# Shaping a nanobody against a Wilnyevirus DUF4926 protein

The surface covered by this nanobody lay across several strands and adjoining loops of a DUF4926 domain-containing protein from Wilnyevirus. It mixed aromatic and aliphatic side chains with exposed backbone and many acidic groups. All structures and binding outcomes here were predicted from models of the complex, not measured.

Target sequence, possibly one domain of the protein: MSDRSRVDTVDAFAVEPQDYVRFTDGTGVHEGAVLAVEDRGDTVTLVLSDDLEGDTIAYELEALAQVDILGFVSELEEVA

Starting nanobody: QVQLQESGGGLVQAGGSLRLSCAASGSISDFKSVDWDRQAPGKQRELVATISGDGSIDYADSVKGRFTISRDNAKNTVYLQMNSLKPEDTAVYYCNAIKPFGESSLIHYWGQGTQVTVSS

The two are predicted to dock like this:
Amino acid sequence: MSDRSRVDTVDAFAVEPQDYVRFTDGTGVHEGAVLAVEDRGDTVTLVLSDDLEGDTIAYELEALAQVDILGFVSELEEVA
Amino acid sequence: QVQLQESGGGLVQAGGSLRLSCAASGSISDFKSVDWDRQAPGKQRELVATISGDGSIDYADSVKGRFTISRDNAKNTVYLQMNSLKPEDTAVYYCNAIKPFGESSLIHYWGQGTQVTVSS
């Protein structure tokens, strides 16, 4: 569901590919476009890119960790 | 960070003026467009004004001549000057933006909205 139209805060398990997100964990504040979401039960892995230069960073979050949805990215590379 | 924060809303008498601000957390010099939308209770969200990256500006008919959109790239802020306000202008006003993201993508982002209430 990529028809979000305002800032929202969701549990990490509700994050979807193409969301542009921000969250805080033990290493700091992170922000980027979600390329993939991997549900692992008690945790979720979000694969992010903040500049689309080919590098991605995977973040493991508790499934109920709070994630801000700041926007949406279109024409991003294939997301099934 | 790419986040928009609206401000400048409030309560104003009919005939009065307000200036809304939409502050971006990053540069706005490369925006494809920035829009102000509004939504009154029980109504559909409607476009109020847009400013495109090439400087083109457009307004909804209901606000032409009363509202002015502008931008200040040095402050990363887009403004909506609202004059001759009417009770029918009462709504939550949202700032929305689209800009390039990487070489082949666009980012669409929005703020949380600011309330404008015009008393008669």
């Amino acid at each position: 569901m990529s028809d979000r139209s305002r800032v929202d805060t969701v549990d990490a398990f509700a994050v979807e590919p193409q969301d542009y997100v921000r969250f805080t964990d033990g290493t700091g504040v992170h922000e980027g476009a979600v390329l993939a979401v991997e549900d692992r039960g008690d945790t979720v892995t979000l694969v992010l890119s903040d500049d689309l230069e080919g590098d991605t960073i995977a973040y493991e979050l508790e499934a109920l960790a709070q994630v801000d949805i700041l926007g949406f990215v279109s024409e991003l590379e294939e997301v099934a | 960070q790419v986040q928009l924060q609206e401000s400048g809303g409030g309560l104003v008498q009919a005939g009065g003026s307000l200036r809304l601000s939409c502050a971006a957390s990053g540069s706005i010099s490369d925006f494809k467009s920035v829009d102000w939308d509004r939504q009154a209770p029980g109504k559909q969200r409607e476009l109020v004004a847009t400013i495109s990256g090439d400087g083109s500006i457009d307004y909804a008919d209901s606000v032409k001549g009363r509202f002015t959109i502008s931008r200040d790239n040095a402050k990363n802020t887009v403004y909506l000057q609202m004059n001759s306000l009417k009770p029918e202008d009462t709504a939550v006003y949202y700032c929305n933006a689209i800009k390039p993201f990487g070489e082949s993508s666009l980012i669409h982002y929005w703020g949380q909205g600011t309330q404008v209430t015009v008393s008669s």

Residues are numbered sequentially along each chain, not by an antibody scheme. The starting binder met the target through its CDR3 loop and parts of its framework, including W110, which rested on target R4, S5, R6, L70, G71 and F72. Each mutant was built from the current lead, the best design up to that point, and compared with it.

## CDR3 and the surface around target Y20

When L to I at position 106 and Y to H at position 109 were introduced into CDR3, predicted binding was essentially unchanged. I106 kept the backbone hydrogen bond to target S74 and added packing on L76. H109 lay against target Y20, whereas the tyrosine had only grazed L70 and G71. Binder H108, however, lost its hydrogen bond to target S74, perhaps offsetting these additions. Neither mutation was kept.

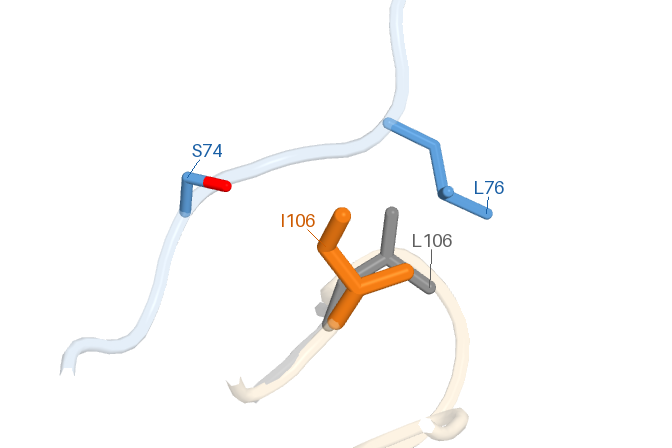
L to I at position 106 beside target S74 and L76, with the old side chain gray, the new one orange and target residues blue. Dashes in these pictures mark polar contacts in a single prediction; the text goes by what most predictions agree on, which may be fewer bonds.

Carrying F to Q at position 101, the binder was expected to attach less firmly. The phenylalanine had nestled among target Y20, A33, D50, L52 and V73, and the mutant could not be placed reliably. A flexible, polar amide was probably a poor substitute for a flat ring on this largely nonpolar patch.

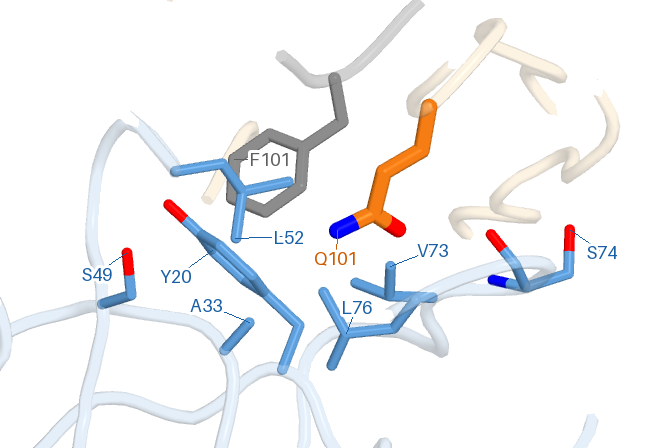
F to Q at position 101, overlaid on the earlier pose, near target Y20, A33, L52 and V73.

The mutant with I to V at position 98 and Y to L at position 109 was predicted to bind better, and became the current lead. Neither residue at 98 touched the target consistently, while L109 left the tyrosine's glancing contacts behind and packed on target Y20. Leucine against an aromatic ring was a plausible source of the gain, although the two mutations were not separated.

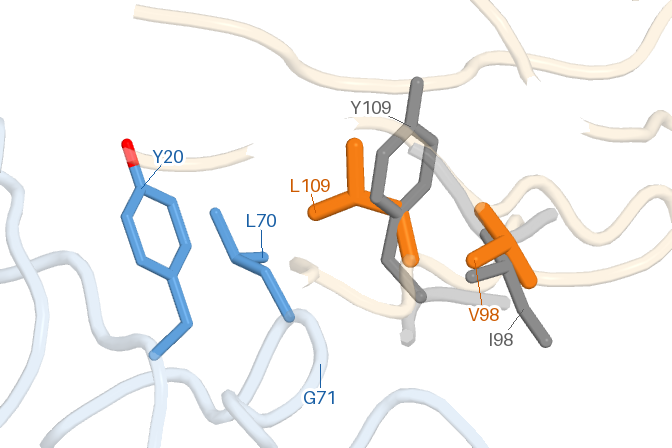
Y to L at position 109 and I to V at position 98, with target Y20, L70 and G71.

The binder bearing F to W at position 101 and L to Y at position 106 held the target less well than the current lead in the model. W101 covered much the same patch as phenylalanine, gaining target S49 and losing L52. Y106 reproduced the leucine's backbone bond to target S74 and its packing on L76, and framework R45 added packing on target S5. These contacts did not explain the decline.

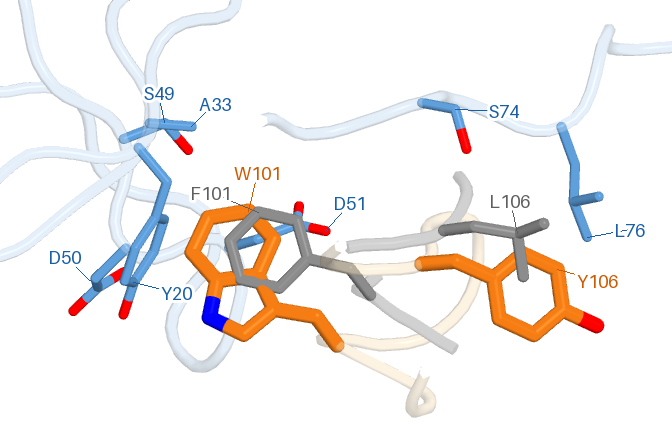
F to W at position 101 and L to Y at position 106, with target Y20, A33, D50, S74 and L76.

When G to S at position 53, in CDR2, accompanied F to W at position 101 and L to Y at position 106, predicted binding was again weakened. Position 53 had no lasting target contact before or after. W101 again lost target L52, and Y106 reached nothing new. Framework additions, R45 packing on target S5 and a backbone bond from G111 to target V7, did not rescue the pair.

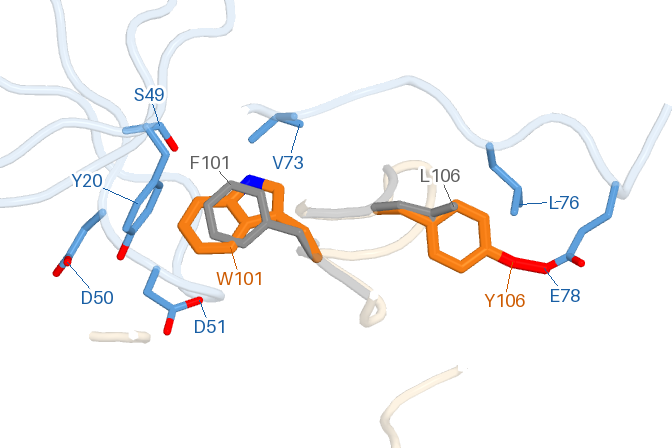
F to W at position 101 and L to Y at position 106, with target Y20, D50, D51, V73 and L76.

## The end of CDR3 and the target strand at F72

Carrying I to R at position 107 and L to F at position 109, the binder was expected to attach far less firmly. Both original residues had packed on target Y20, and the mutant had no dependable pose. Arginine may have brought a charge into a nonpolar contact, or phenylalanine may have fitted poorly beside it.

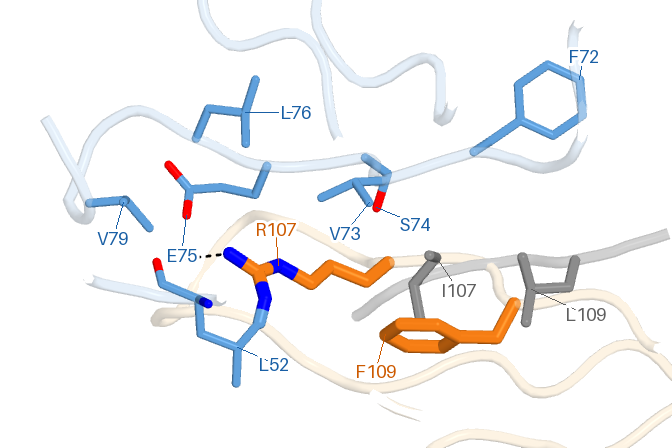
I to R at position 107 and L to F at position 109, with target L52, F72, V73 and S74.

The combination of H to P at position 108 and L to Y at position 109 was predicted to be highly detrimental, and the model settled on no arrangement. H108 had paired its backbone with target F72, packed on that residue and hydrogen-bonded to S74. Proline lacks the amide hydrogen used in strand pairing. It was the likelier cause, since the starting design had accommodated Y109, although losing the leucine's contact with target Y20 may have contributed.

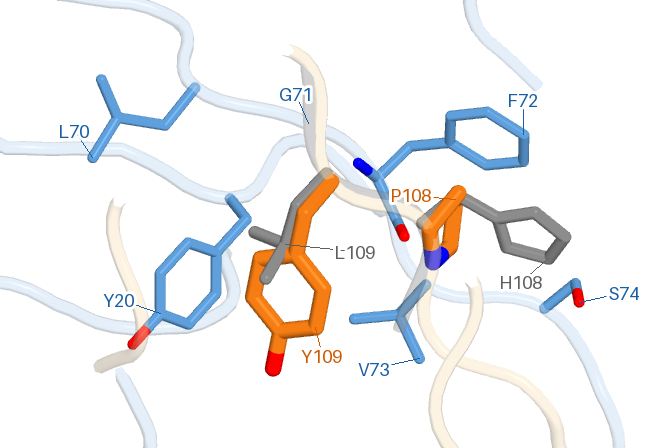
H to P at position 108 and L to Y at position 109, overlaid on the earlier pose, near target Y20, F72 and S74.

## The middle of CDR3 and the acidic loop at target D50

The binder bearing G to K at position 102 and I to L at position 107 stuck to the target better in the model, and became the current lead. Glycine had only brushed target D51 and E53, whereas lysine hydrogen-bonded to S49 and packed on L52. Its positive charge probably suited this acidic neighborhood. L107 preserved the isoleucine's packing on target Y20, so lysine offered the clearer explanation, though it was not tested alone.

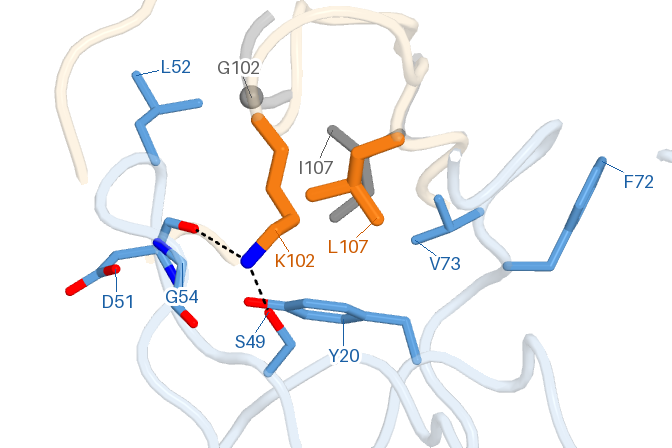
G to K at position 102 and I to L at position 107, with target Y20, S49, D51 and L52.

When P to A at position 100 and K to E at position 102 were introduced, predicted binding was weakened. E102 still hydrogen-bonded to target S49 and gained a bond through its backbone to D51, but lost the packing on L52. Its negative charge was probably unwelcome near target D50 and D51. Position 100 made no persistent contact in either form, although removing proline could have loosened the loop.

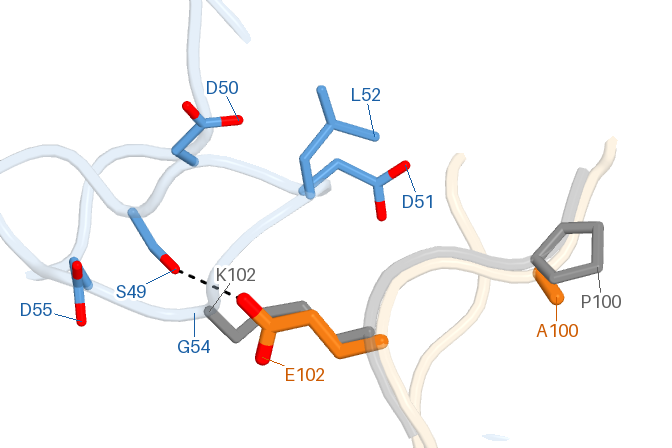
K to E at position 102 and P to A at position 100, with target S49, D50, D51 and L52.

Carrying F to N at position 101 and L to H at position 107, the binder was expected to attach much less firmly. F101 had rested on target A33, D50 and V73, and L107 on target Y20. With both replaced by more polar residues, no credible pose emerged, suggesting that the loop relied on this hydrophobic packing.

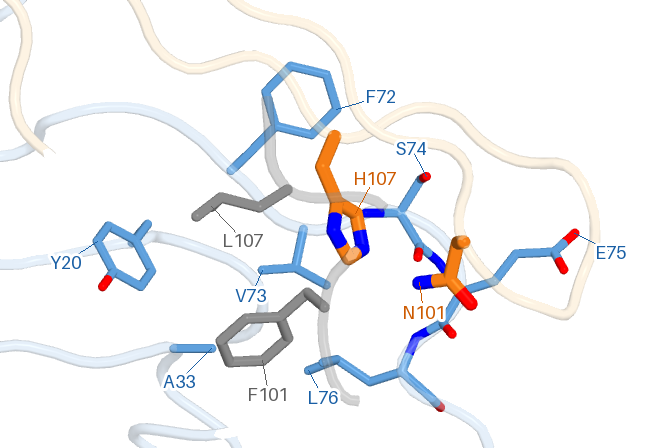
F to N at position 101 and L to H at position 107, overlaid on the earlier pose, near target Y20, A33 and V73.

The mutant combining N to R at position 96, F to R at position 101 and L to H at position 107 was also predicted to bind far worse, and its placement was uncertain. It removed the same two hydrophobic side chains. N96 had also lain against target R4, so an arginine there risked repulsion between like charges. The three effects could not be disentangled.

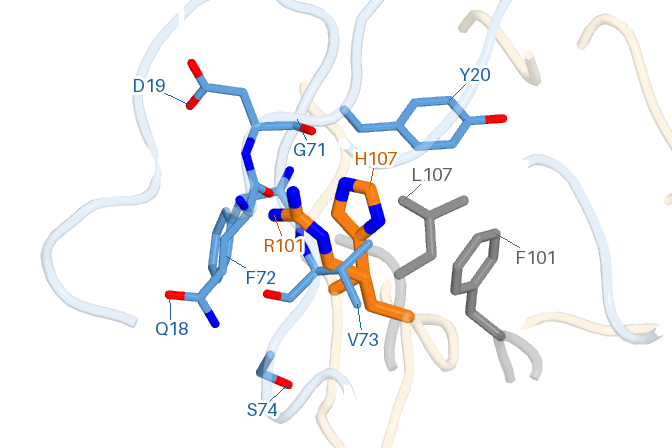
F to R at position 101 and L to H at position 107, overlaid on the earlier pose, near target Y20, F72 and V73.

## CDR3 between target A33 and the segment from S74 to E77

The binder bearing S to M at position 104 and L to R at position 106 held the target less well in the model. Serine had scarcely reached target E75, while M104 packed on L76 and formed a backbone bond with it. R106 kept the backbone bond to target S74 and also packed on L76. The contacts gave no reason for the loss, showing that extra contacts need not improve a design.

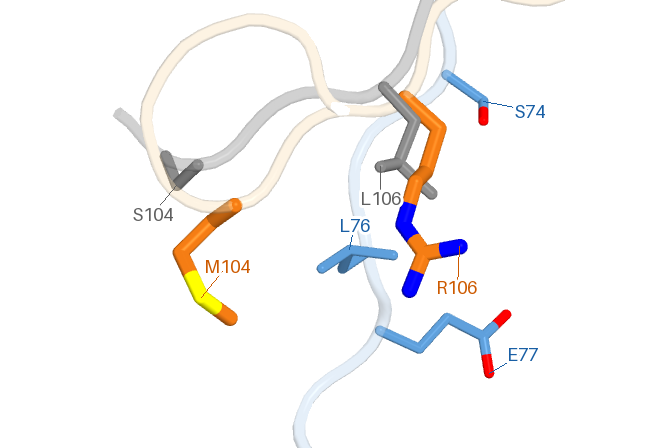
L to R at position 106 and S to M at position 104, with target S74, L76 and E77.

When S to L at position 105 was introduced alone, predicted binding improved, and this mutant became the current lead. Serine had skimmed target V73, S74, E75 and L76, whereas leucine packed against E75. Glutamate has a hydrocarbon stem beneath its charged tip, and the larger nonpolar side chain may have covered it more effectively.

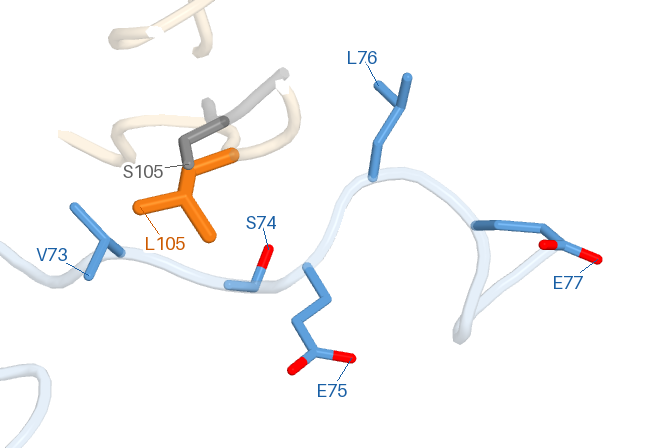
S to L at position 105, with target V73, S74, E75, L76 and E77.

Carrying F to V at position 101 and L to V at position 106, the binder was expected to attach far less firmly. V106 retained the leucine's contacts with target S74 and L76. V101, however, touched only target L52, giving up Y20, A33, D50, D51 and V73, and binder K99 lost its salt bridge to target D51. Valine was probably too small to span the patch, despite being hydrophobic.

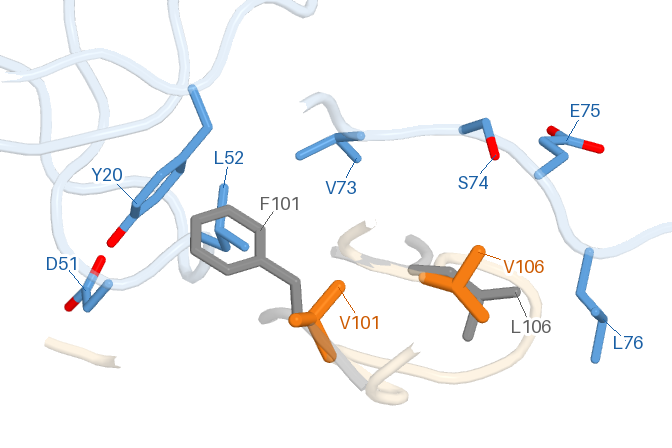
F to V at position 101 and L to V at position 106, with target Y20, L52, V73, S74 and L76.

The pairing of F to R at position 101 with L to I at position 109 was predicted to be severely detrimental, and gave no trustworthy pose. Isoleucine was a modest change to the residue lying on target Y20. Arginine was the stronger suspect, because it removed the ring's broad packing, and the nearby target aspartates apparently offered no adequate compensation.

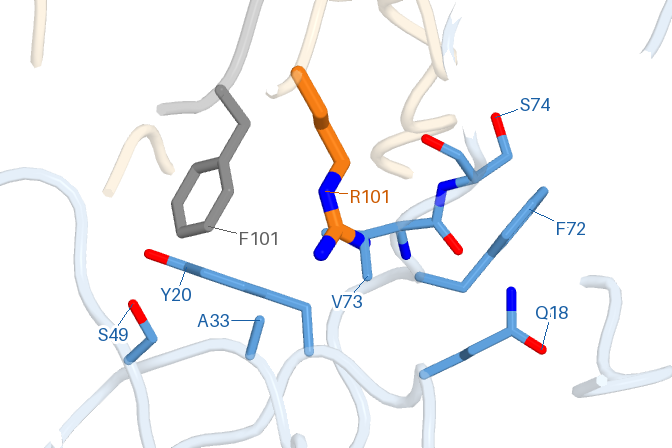
F to R at position 101, overlaid on the earlier pose, near target Y20, A33, S49 and V73.

The binder bearing only F to D at position 101 stuck far worse than the current lead in the model. Aspartate made just a glancing contact with target V73, abandoning the rest of the ring's patch. The salt bridge from binder K99 to target D51 disappeared, and a new hydrogen bond from binder W110 to the backbone of target R6 did not compensate. Lost packing and repulsion from target D50 and D51 probably both contributed.

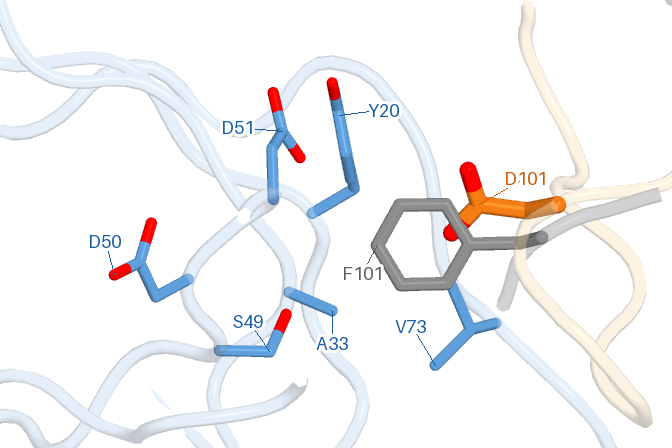
F to D at position 101, with target Y20, A33, D50, D51 and V73.

When F to W at position 101, E to D at position 103 and L to Y at position 106 were introduced together, predicted binding improved, and the mutations were kept. W101 matched the phenylalanine's contacts, and position 103 had no regular contact either way. Y106 retained target S74 and L76 while extending to E75 and E77. Binder K32 and V98 also reached target E77, and L105 reached target S74, although the bonds from binder S104 to target L76 and binder H108 to target S74 were lost.

The same aromatic pair had twice fared worse, before K102, D103, L105 and L107 were present. The altered loop may have positioned the rings differently, but no mutant isolated the cause.

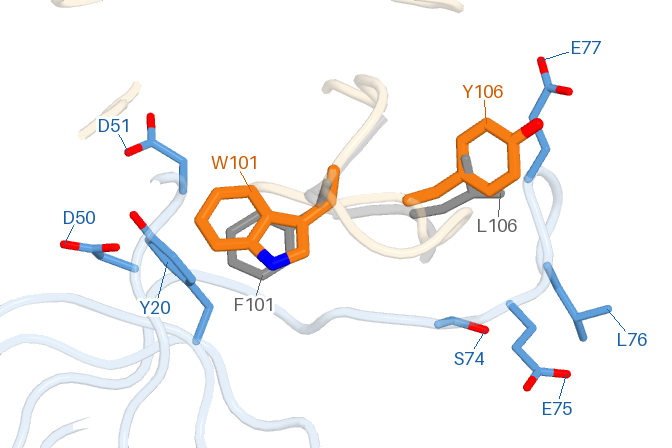
F to W at position 101 and L to Y at position 106, with target Y20, D50, D51, E75, L76 and E77.

## The whole interface

This last mutant was the best design overall, with a confidently modelled interface and far better predicted binding than the start. It carried V98, W101, K102, D103, L105, Y106, L107 and L109.

Final nanobody: QVQLQESGGGLVQAGGSLRLSCAASGSISDFKSVDWDRQAPGKQRELVATISGDGSIDYADSVKGRFTISRDNAKNTVYLQMNSLKPEDTAVYYCNAVKPWKDSLYLHLWGQGTQVTVSS

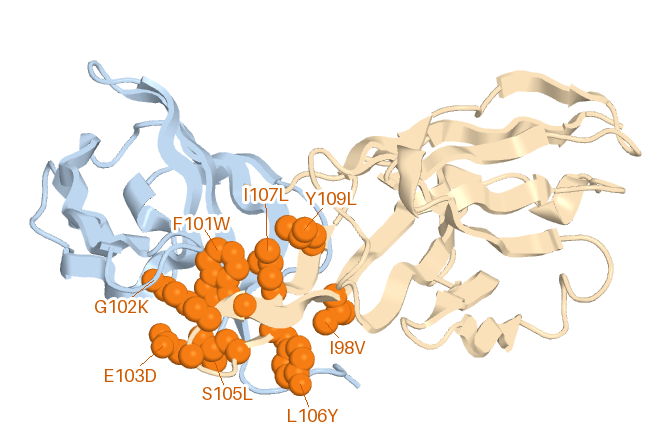
The final complex, with the target pale blue, the binder pale orange and side chains that differ from the start as orange spheres.

The predictions favored a large aromatic residue at binder position 101, spanning target Y20, A33 and V73, and leucines at 107 and 109 against target Y20. They favored lysine at 102 beside the target's acidic loop and leucine at 105 against target E75. Tryptophan at 101 with tyrosine at 106 was favored only in the later loop sequence. Backbone pairing from binder positions 106 and 108 to target S74 and F72 ran through from start to finish, as did the packing of framework W110, which was never varied.

The predictions argued most clearly against small, polar or charged residues at 101. With less certainty, because other mutations accompanied them, they also disfavored polar or charged residues at 107, proline at 108, glutamate at 102, and methionine at 104 paired with arginine at 106.